Editing a nanobody against ribosomal protein uS8c

Target sequence: MRGMRILNNALSKIVNAERRGTATTQLHPVSNVMADFLGVMKKRGYIKDFEVVDMHRVGKITVQLAGRLKDCRSLTYRQSIKAKDIQEFKQRKLPTQQWGYIVVRTPEGIVDHEEAIKLNIGGQILGYFY

Starting nanobody sequence: EVQLLESGGGLVQPGGSLRLSCAASGRTVDELTIGWFRQAPGKGREFVATIYGYTTTTYYGDSVKGRFTISRDNSKNTAYLQMNSLRAEDTAVYYCAADPRFSSDYDDPSVYKYWGQGTQVTVSS

Modelled complex:
Amino acid sequence: MRGMRILNNALSKIVNAERRGTATTQLHPVSNVMADFLGVMKKRGYIKDFEVVDMHRVGKITVQLAGRLKDCRSLTYRQSIKAKDIQEFKQRKLPTQQWGYIVVRTPEGIVDHEEAIKLNIGGQILGYFY
Amino acid sequence: EVQLLESGGGLVQPGGSLRLSCAASGRTVDELTIGWFRQAPGKGREFVATIYGYTTTTYYGDSVKGRFTISRDNSKNTAYLQMNSLRAEDTAVYYCAADPRFSSDYDDPSVYKYWGQGTQVTVSS
């Protein structure tokens, strides 16, 4: 899965840039899944912004970091999960129930666990951030 | 469950302007990639413009670049297509399309899940 490899590399670069205290970082090459994952992170305020350049071609993404992110990872095992089971999975993966998000690929798009539960839909776990 | 409703079409003289609106429901417009497509009689669907969800990144078809501007207003949950310097060739039914996922194929109608019913734009003297 080329897109998952690109996602894994992108998330590692973001975490490293956040730990260095860098204001921005540039991701290349890009994938649709990577852009979708970043959308969820922005929605929850874990990155400030991102912009996509030449998405039709190889493309690159510039991310503005917020200084809030402790970790973000893709999960290499493709696990399907039902909406009702997401809360238990979150409790095992995240350090606290009060913050952090599980990112899920669903038929309605790539969303976080709160939206997946609200929509009562399951999907494929892509990763998490906190 | 995303629904799109276009408005703002009509009859306009060459050189004139129109602003098309695409009101979204079921999902926040900021989270959607919004595309505009148009279809003239007897022709296929032509890409007009797109704006990616979560970003300010936009793309335009060659025939409209520099004349049309796509935007969105999150407070009204509405996307817009500002059409300036209109020409007879711009006469078509304009469709708003949306998808919650990013796609590098933003100019391909097949990557958009949700579609409005269309609004007629007629440019005639």
């Amino acid at each position: 899965m080329r897109g998952m490899r690109i996602l894994n590399n992108a998330l590692s670069k973001i975490v490293n840039a956040e730990r260095r205290g860098t204001a921005t970082t540039q991701l290349h090459p890009v994938s649709n899944v990577m852009a979708d994952f970043l959308g969820v992170m922005k929605k929850r305020g874990y990155i400030k912004d991102f912009e996509v350049v030449d998405m039709h071609r190889v493309g690159k993404i510039t991310v503005q970091l917020a200084g809030r992110l402790k970790d973000c990872r893709s999960l290499t095992y493709r696990q399907s999960i039902k909406a009702k089971d997401i809360q238990e999975f979150k409790q095992r993966k995240l350090p606290t129930q009060q913050w952090g998000y599980i990112v899920v690929r669903t038929p309605e798009g790539i969303v976080d666990h709160e939206e997946a539960i609200k929509l009562n839909i399951g999907g494929q776990i892509l990763g998490y951030f906190y | 469950e995303v629904q799109l409703l276009e408005s703002g079409g009509g009859l306009v003289q060459p050189g004139g302007s129109l602003r098309l609106s695409c009101a979204a429901s079921g999902r926040t417009v900021d989270e959607l990639t919004i595309g505009w497509f148009r279809q003239a009689p007897g022709k296929g669907r032509e890409f007009v413009a797109t704006i990616y969800g979560y970003t300010t990144t936009t793309y335009y078809g060659d025939s409209v670049k520099g004349r049309f501007t796509i935007s969105r207003d999150n407070s009204k949950n509405t996307a817009y297509l500002q059409m300036n310097s209109l020409r007879a060739e711009d006469t078509a039914v304009y469709y708003c399309a949306a998808d919650p996922r990013f796609s590098s194929d933003y100019d391909d109608p097949s990557v958009y899940k949700y579609w409005g019913q269309g609004t007629q734009v007629t440019v005639s003297s």

The target is the small ribosomal subunit protein uS8c of seed plants. The site takes in a helical face (N32, A35, D36, G39, K42, K43), a strand and the loop after it (F50, V52, D54, M55, H56), and the stretch from R105 to I110. The binder, a 125-residue nanobody, meets it with three loops, CDR1, CDR2 and CDR3. Residues are numbered sequentially along each chain, without an antibody numbering scheme.

All structures and binding effects here are computed rather than measured, and may be mistaken. Each mutant is made from the running best and compared with it, beginning with the starting nanobody. Edits are always to the binder.

Mutant 1. Taken alone, the R101Y variant is predicted to bind the target about as tightly as the running best. In CDR3, R101 rests against target G109. Tyrosine keeps that contact, reaches target I110 and hydrogen-bonds to the backbone of target T106. The added contacts bring no evident gain, and the starting design stays.

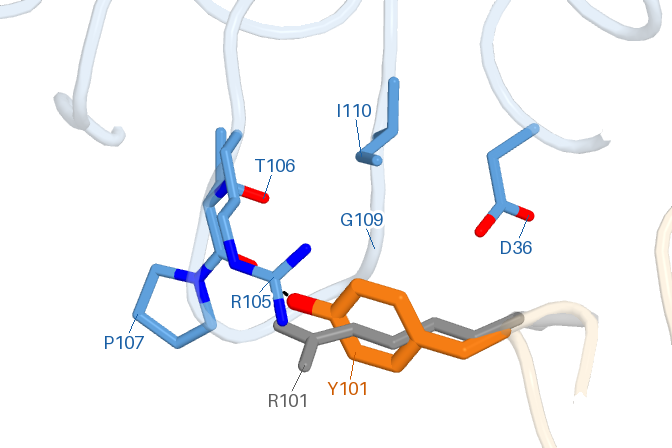
R101Y, with the old side chain in gray, the new one in orange, and target residues including T106, G109 and I110 in blue. Only one of the repeated predictions is pictured each time, with dashes for its possible hydrogen bonds; a bond that most other predictions lack is treated as absent in the text.

Mutant 2. F102V is expected to weaken the complex with the target. The CDR3 phenylalanine lies against target A35, D36 and F50, and its backbone hydrogen-bonds to that aspartate. The valine mutant cannot be placed reliably on the target, so there are no new contacts to explain the result. F102 stays.

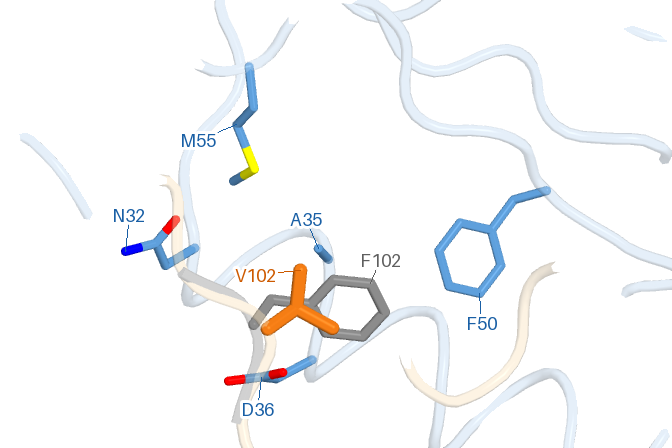
F102V beside target N32, A35, D36, F50 and M55.

Mutant 3. G53K and R101Y, applied together, yield a binder predicted to be tighter. G53 in CDR2 has no steady contact, whereas lysine forms a salt bridge with target D36. Y101 again meets target T106, G109 and I110. Elsewhere, binder R27 gains a salt bridge with target E108, binder E31 stops packing against target K43, and binder T56 loses its hydrogen bonds to target E51. Since R101Y alone changes little, the lysine probably makes the difference, by itself or with the tyrosine. Both edits carry forward.

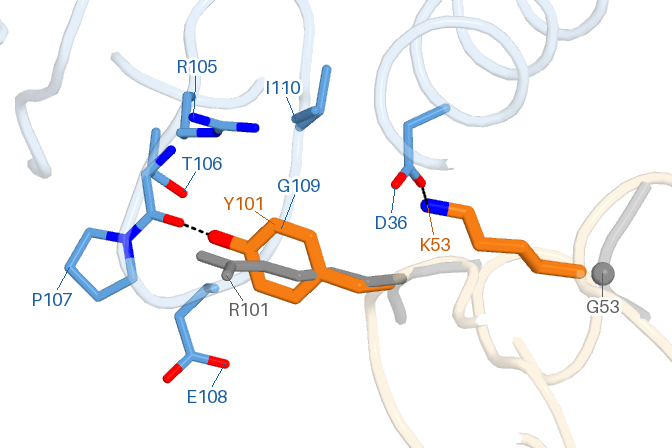
G53K and R101Y with target D36 and the stretch from R105 to I110.

Mutant 4. For D99N, predicted binding to the target is higher. Neither residue at this CDR3 position touches the target steadily, and the salt bridge from binder R27 to target E108 disappears, so the contacts do not explain the gain. Removing a negative charge might settle the loop or ease its approach to acidic target residues. N99 joins the running best.

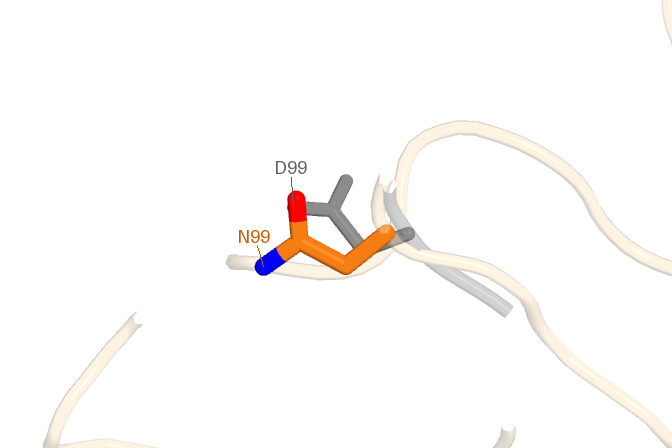
D99N, with no target residue close enough to be drawn.

Mutant 5. Modelled affinity following F102V, with the present running best as reference, is roughly maintained. Valine keeps the packing against target A35 and D36 and the backbone hydrogen bond, but falls short of target N32 and F50. Binder Y54 also leaves target F50, while binder R27 regains its salt bridge. The same edit is unfavorable in mutant 2, which suggests that its cost depends on the rest of the binder. F102 is retained.

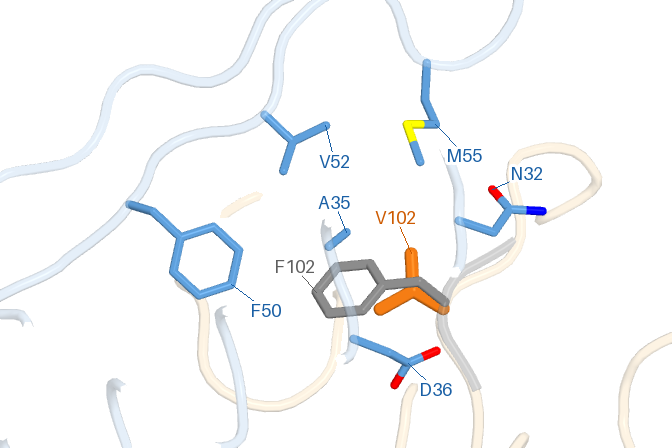
F102V among target N32, A35, D36, F50, V52 and M55.

Mutant 6. With T55V, computed binding goes up. In CDR2, T55 leans on target F50, and valine touches both F50 and V52 of the target. Exchanging a hydroxyl for a methyl preserves the branched shape and probably suits this nonpolar patch better. Binder E31 also packs against target K43 again, and binder F102 reaches target M55. V55 carries forward.

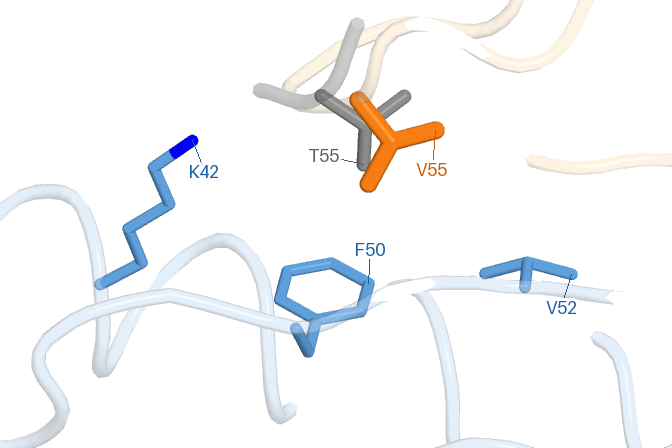
T55V next to target K42, F50 and V52.

Mutant 7. The variant with V55A and Y59W is predicted to bind less tightly than the running best. Alanine keeps target F50 but loses target V52. Binder Y59, also in CDR2, rests on target H56, whereas tryptophan only grazes target V52, D54 and M55. New packing by binder R27, Y52 and Y54 apparently does not compensate. Either edit could be responsible, and neither is kept.

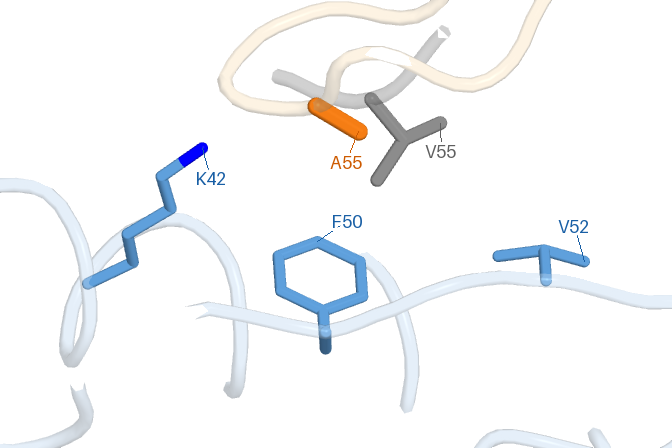
V55A next to target K42, F50 and V52.

Mutant 8. Y101R is expected to weaken the complex. The restored arginine holds the contacts with target T106 and G109, but loses target I110 and brings a positive charge near target R105. Lost packing and repulsion are plausible causes. Because the two residues perform alike in mutant 1, the preference for tyrosine seems to depend on the other edits now present. Y101 stays.

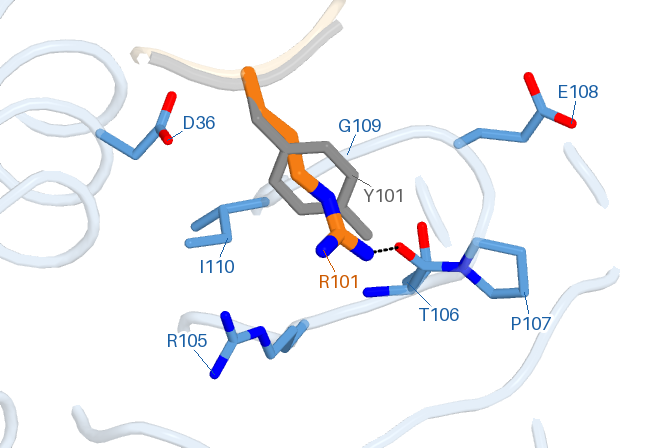
Y101R with target R105, T106, G109 and I110.

Mutant 9. V55A and F102Y, applied together, yield a binder predicted to be far looser. A55 gives up target V52 and only brushes target K42 and F50. Y102 gains target V52 but loses target N32 and F50, and binder Y54 loses that phenylalanine too. Weaker coverage of target F50 may account for the large drop, though the pair does not reveal each edit's share. Both are discarded.

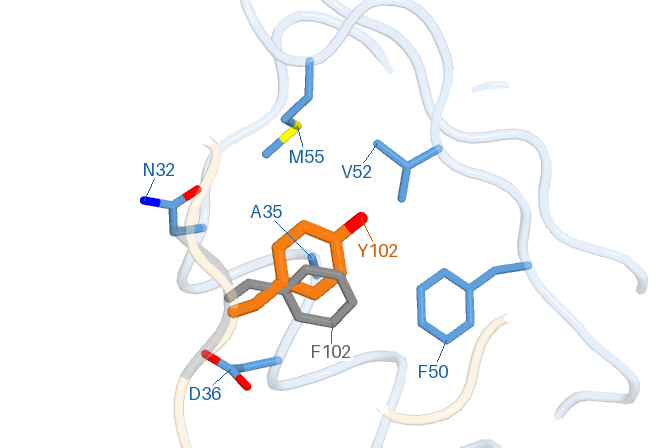
F102Y among target N32, A35, D36, F50, V52 and M55.

Mutant 10. For Y54F, predicted binding is about steady. Both CDR2 rings lie against target G39 and F50, and phenylalanine also touches target K43. The hydrogen bond to target K42 comes from the binder's backbone and survives the edit, so the tyrosine hydroxyl appears dispensable. The running best keeps Y54.

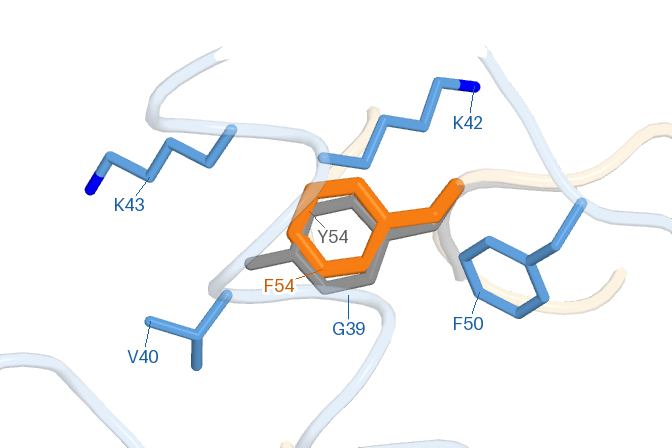
Y54F beside target G39, K42, K43 and F50.

Mutant 11. Modelled affinity following Y52H and S104N decreases. Binder Y52 in CDR2 touches target M55, while the smaller, more polar histidine finds no lasting contact. Binder S104 in CDR3 fits against target M55 and H56 and makes a backbone hydrogen bond to target N32. Asparagine keeps only the methionine contact. The losses at either position could matter, and neither edit is adopted.

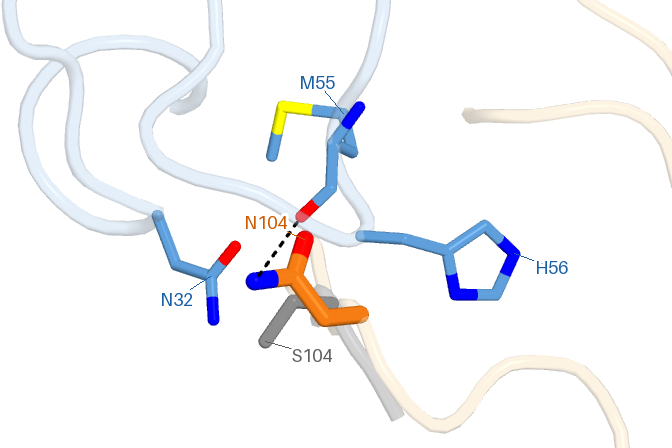
S104N with target N32, M55 and H56.

Mutant 12. With F102Y by itself, computed binding goes down. Tyrosine retains most of the phenylalanine's contacts but loses target M55. Binder V55 also parts from target V52, and binder E31 no longer packs against target K43. The added hydroxyl may fit poorly in this largely nonpolar spot and shift the binder. F102 stays.

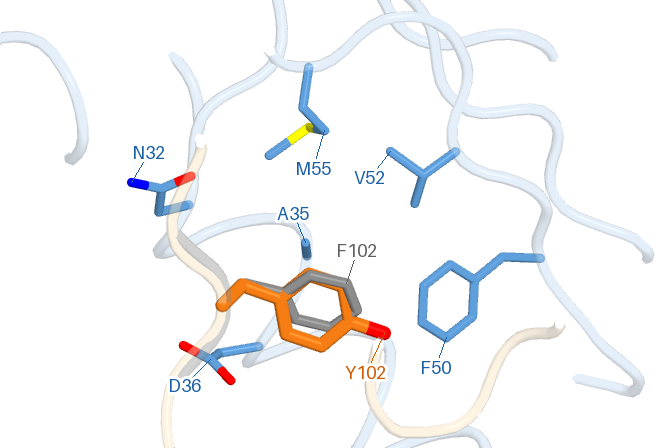
F102Y beside target A35, D36, F50 and M55.

Mutant 13. The variant with S104L and Y106F is predicted to bind less tightly than the running best. Leucine keeps the backbone hydrogen bond to target N32 but loses serine's fit against target M55 and H56. Binder Y106 in CDR3 also rests on that histidine, whereas phenylalanine merely skims target D54. Withdrawal from this target loop may explain the result, but the two effects cannot be separated. Neither edit is kept.

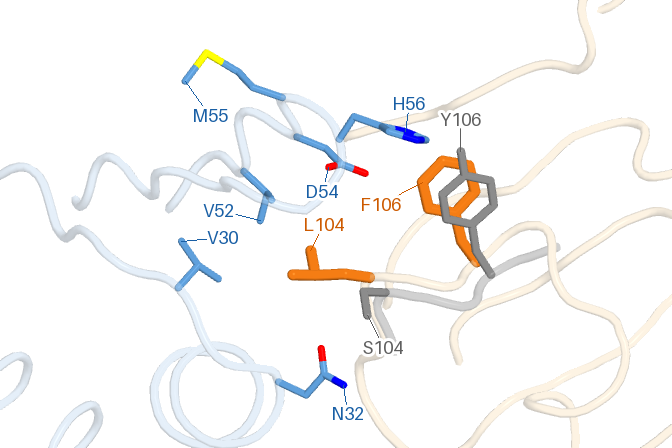
S104L and Y106F with target N32, D54, M55 and H56.

Mutant 14. T57A is expected to leave the strength of the complex essentially unchanged. The CDR2 threonine hydrogen-bonds to the backbone of target V52, which alanine, lacking a hydroxyl, hardly reaches. Binder V55 and F102 lose some packing as well, a reminder that a lost contact need not carry a visible cost. T57 remains.

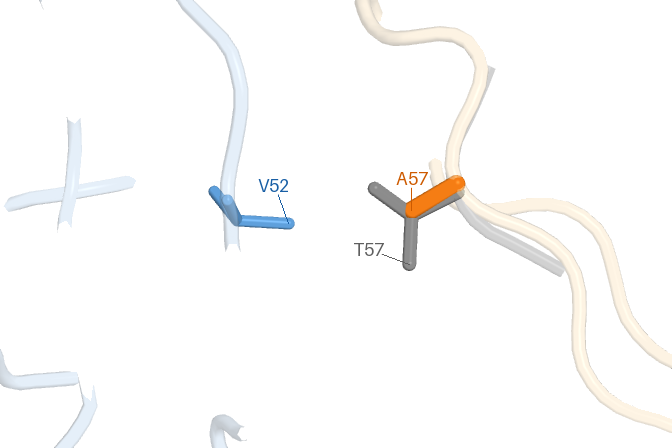
T57A beside target V52.

Mutant 15. F102A, applied to this design, yields a binder predicted to be much looser. The backbone hydrogen bond to target D36 persists, but all packing against target N32, A35, D36, F50 and M55 vanishes. Binder Y54 and V55 also lose contacts on the target strand. A methyl group probably leaves too much space empty, whereas valine in mutant 5 still reaches the helix. The edit is dropped.

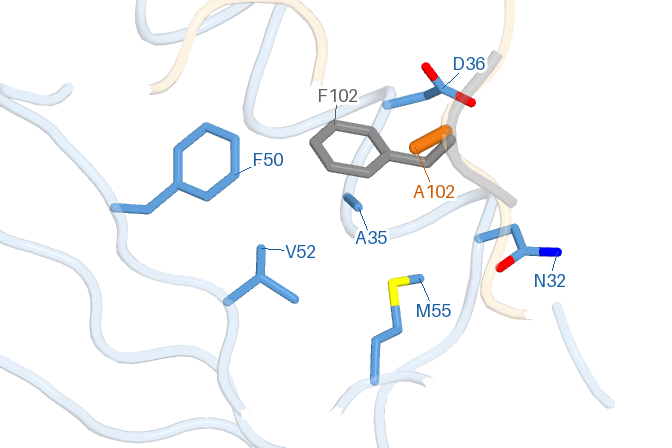
F102A among target N32, A35, D36, F50 and M55.

Mutant 16. For Y59R with Y101W, predicted binding is far lower. Arginine leaves target H56 and makes only glancing contact with target V52, V53 and D54. Tryptophan still covers target G109 and I110, but lacks tyrosine's hydroxyl and loses the hydrogen bond to target T106. Binder E31, Y52 and V55 lose packing too. The damage cannot be assigned to one edit, and both are set aside.

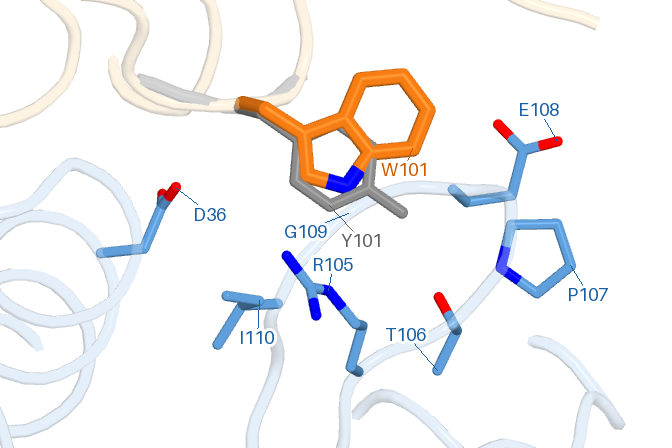
Y101W with target R105, T106, G109 and I110.

The best design overall is mutant 6, which carries G53K, T55V, D99N and R101Y. It is predicted to bind far better than the starting nanobody, and its interface is modelled with confidence.

Final sequence: EVQLLESGGGLVQPGGSLRLSCAASGRTVDELTIGWFRQAPGKGREFVATIYKYVTTTYYGDSVKGRFTISRDNSKNTAYLQMNSLRAEDTAVYYCAANPYFSSDYDDPSVYKYWGQGTQVTVSS

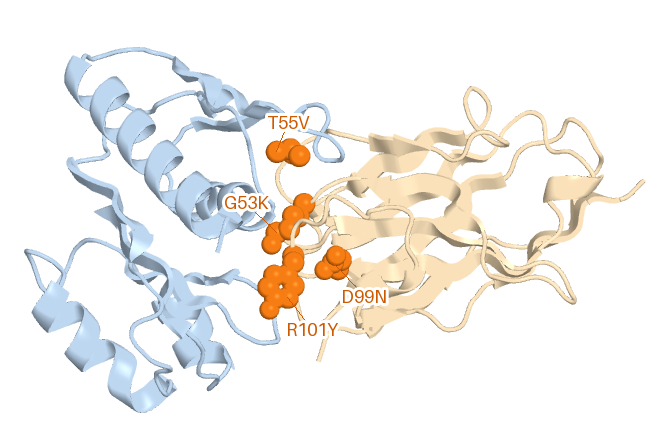
The whole final complex, with the target in pale blue, the binder in pale orange and the side chains that differ from the start as orange spheres.

Against this target, the predictions favor nonpolar coverage of the surface around its A35, F50, V52 and M55. Phenylalanine at binder position 102 is central: tyrosine does worse, alanine much worse, and valine is tolerated in only one of two backgrounds. Valine at binder position 55 and either tyrosine or phenylalanine at 54 extend that coverage.

Around this center, the predictions favor a binder with lysine at 53 to pair with target D36, tyrosine at 101 to meet target T106 and I110, and asparagine over aspartate at 99, for reasons the contacts do not show. The hydroxyl of binder T57 appears optional. The predictions disfavor returning arginine to binder position 101, near target R105. They also favor leaving binder Y52, Y59, S104 and Y106 in place against target M55 and H56, although that advice rests only on paired edits.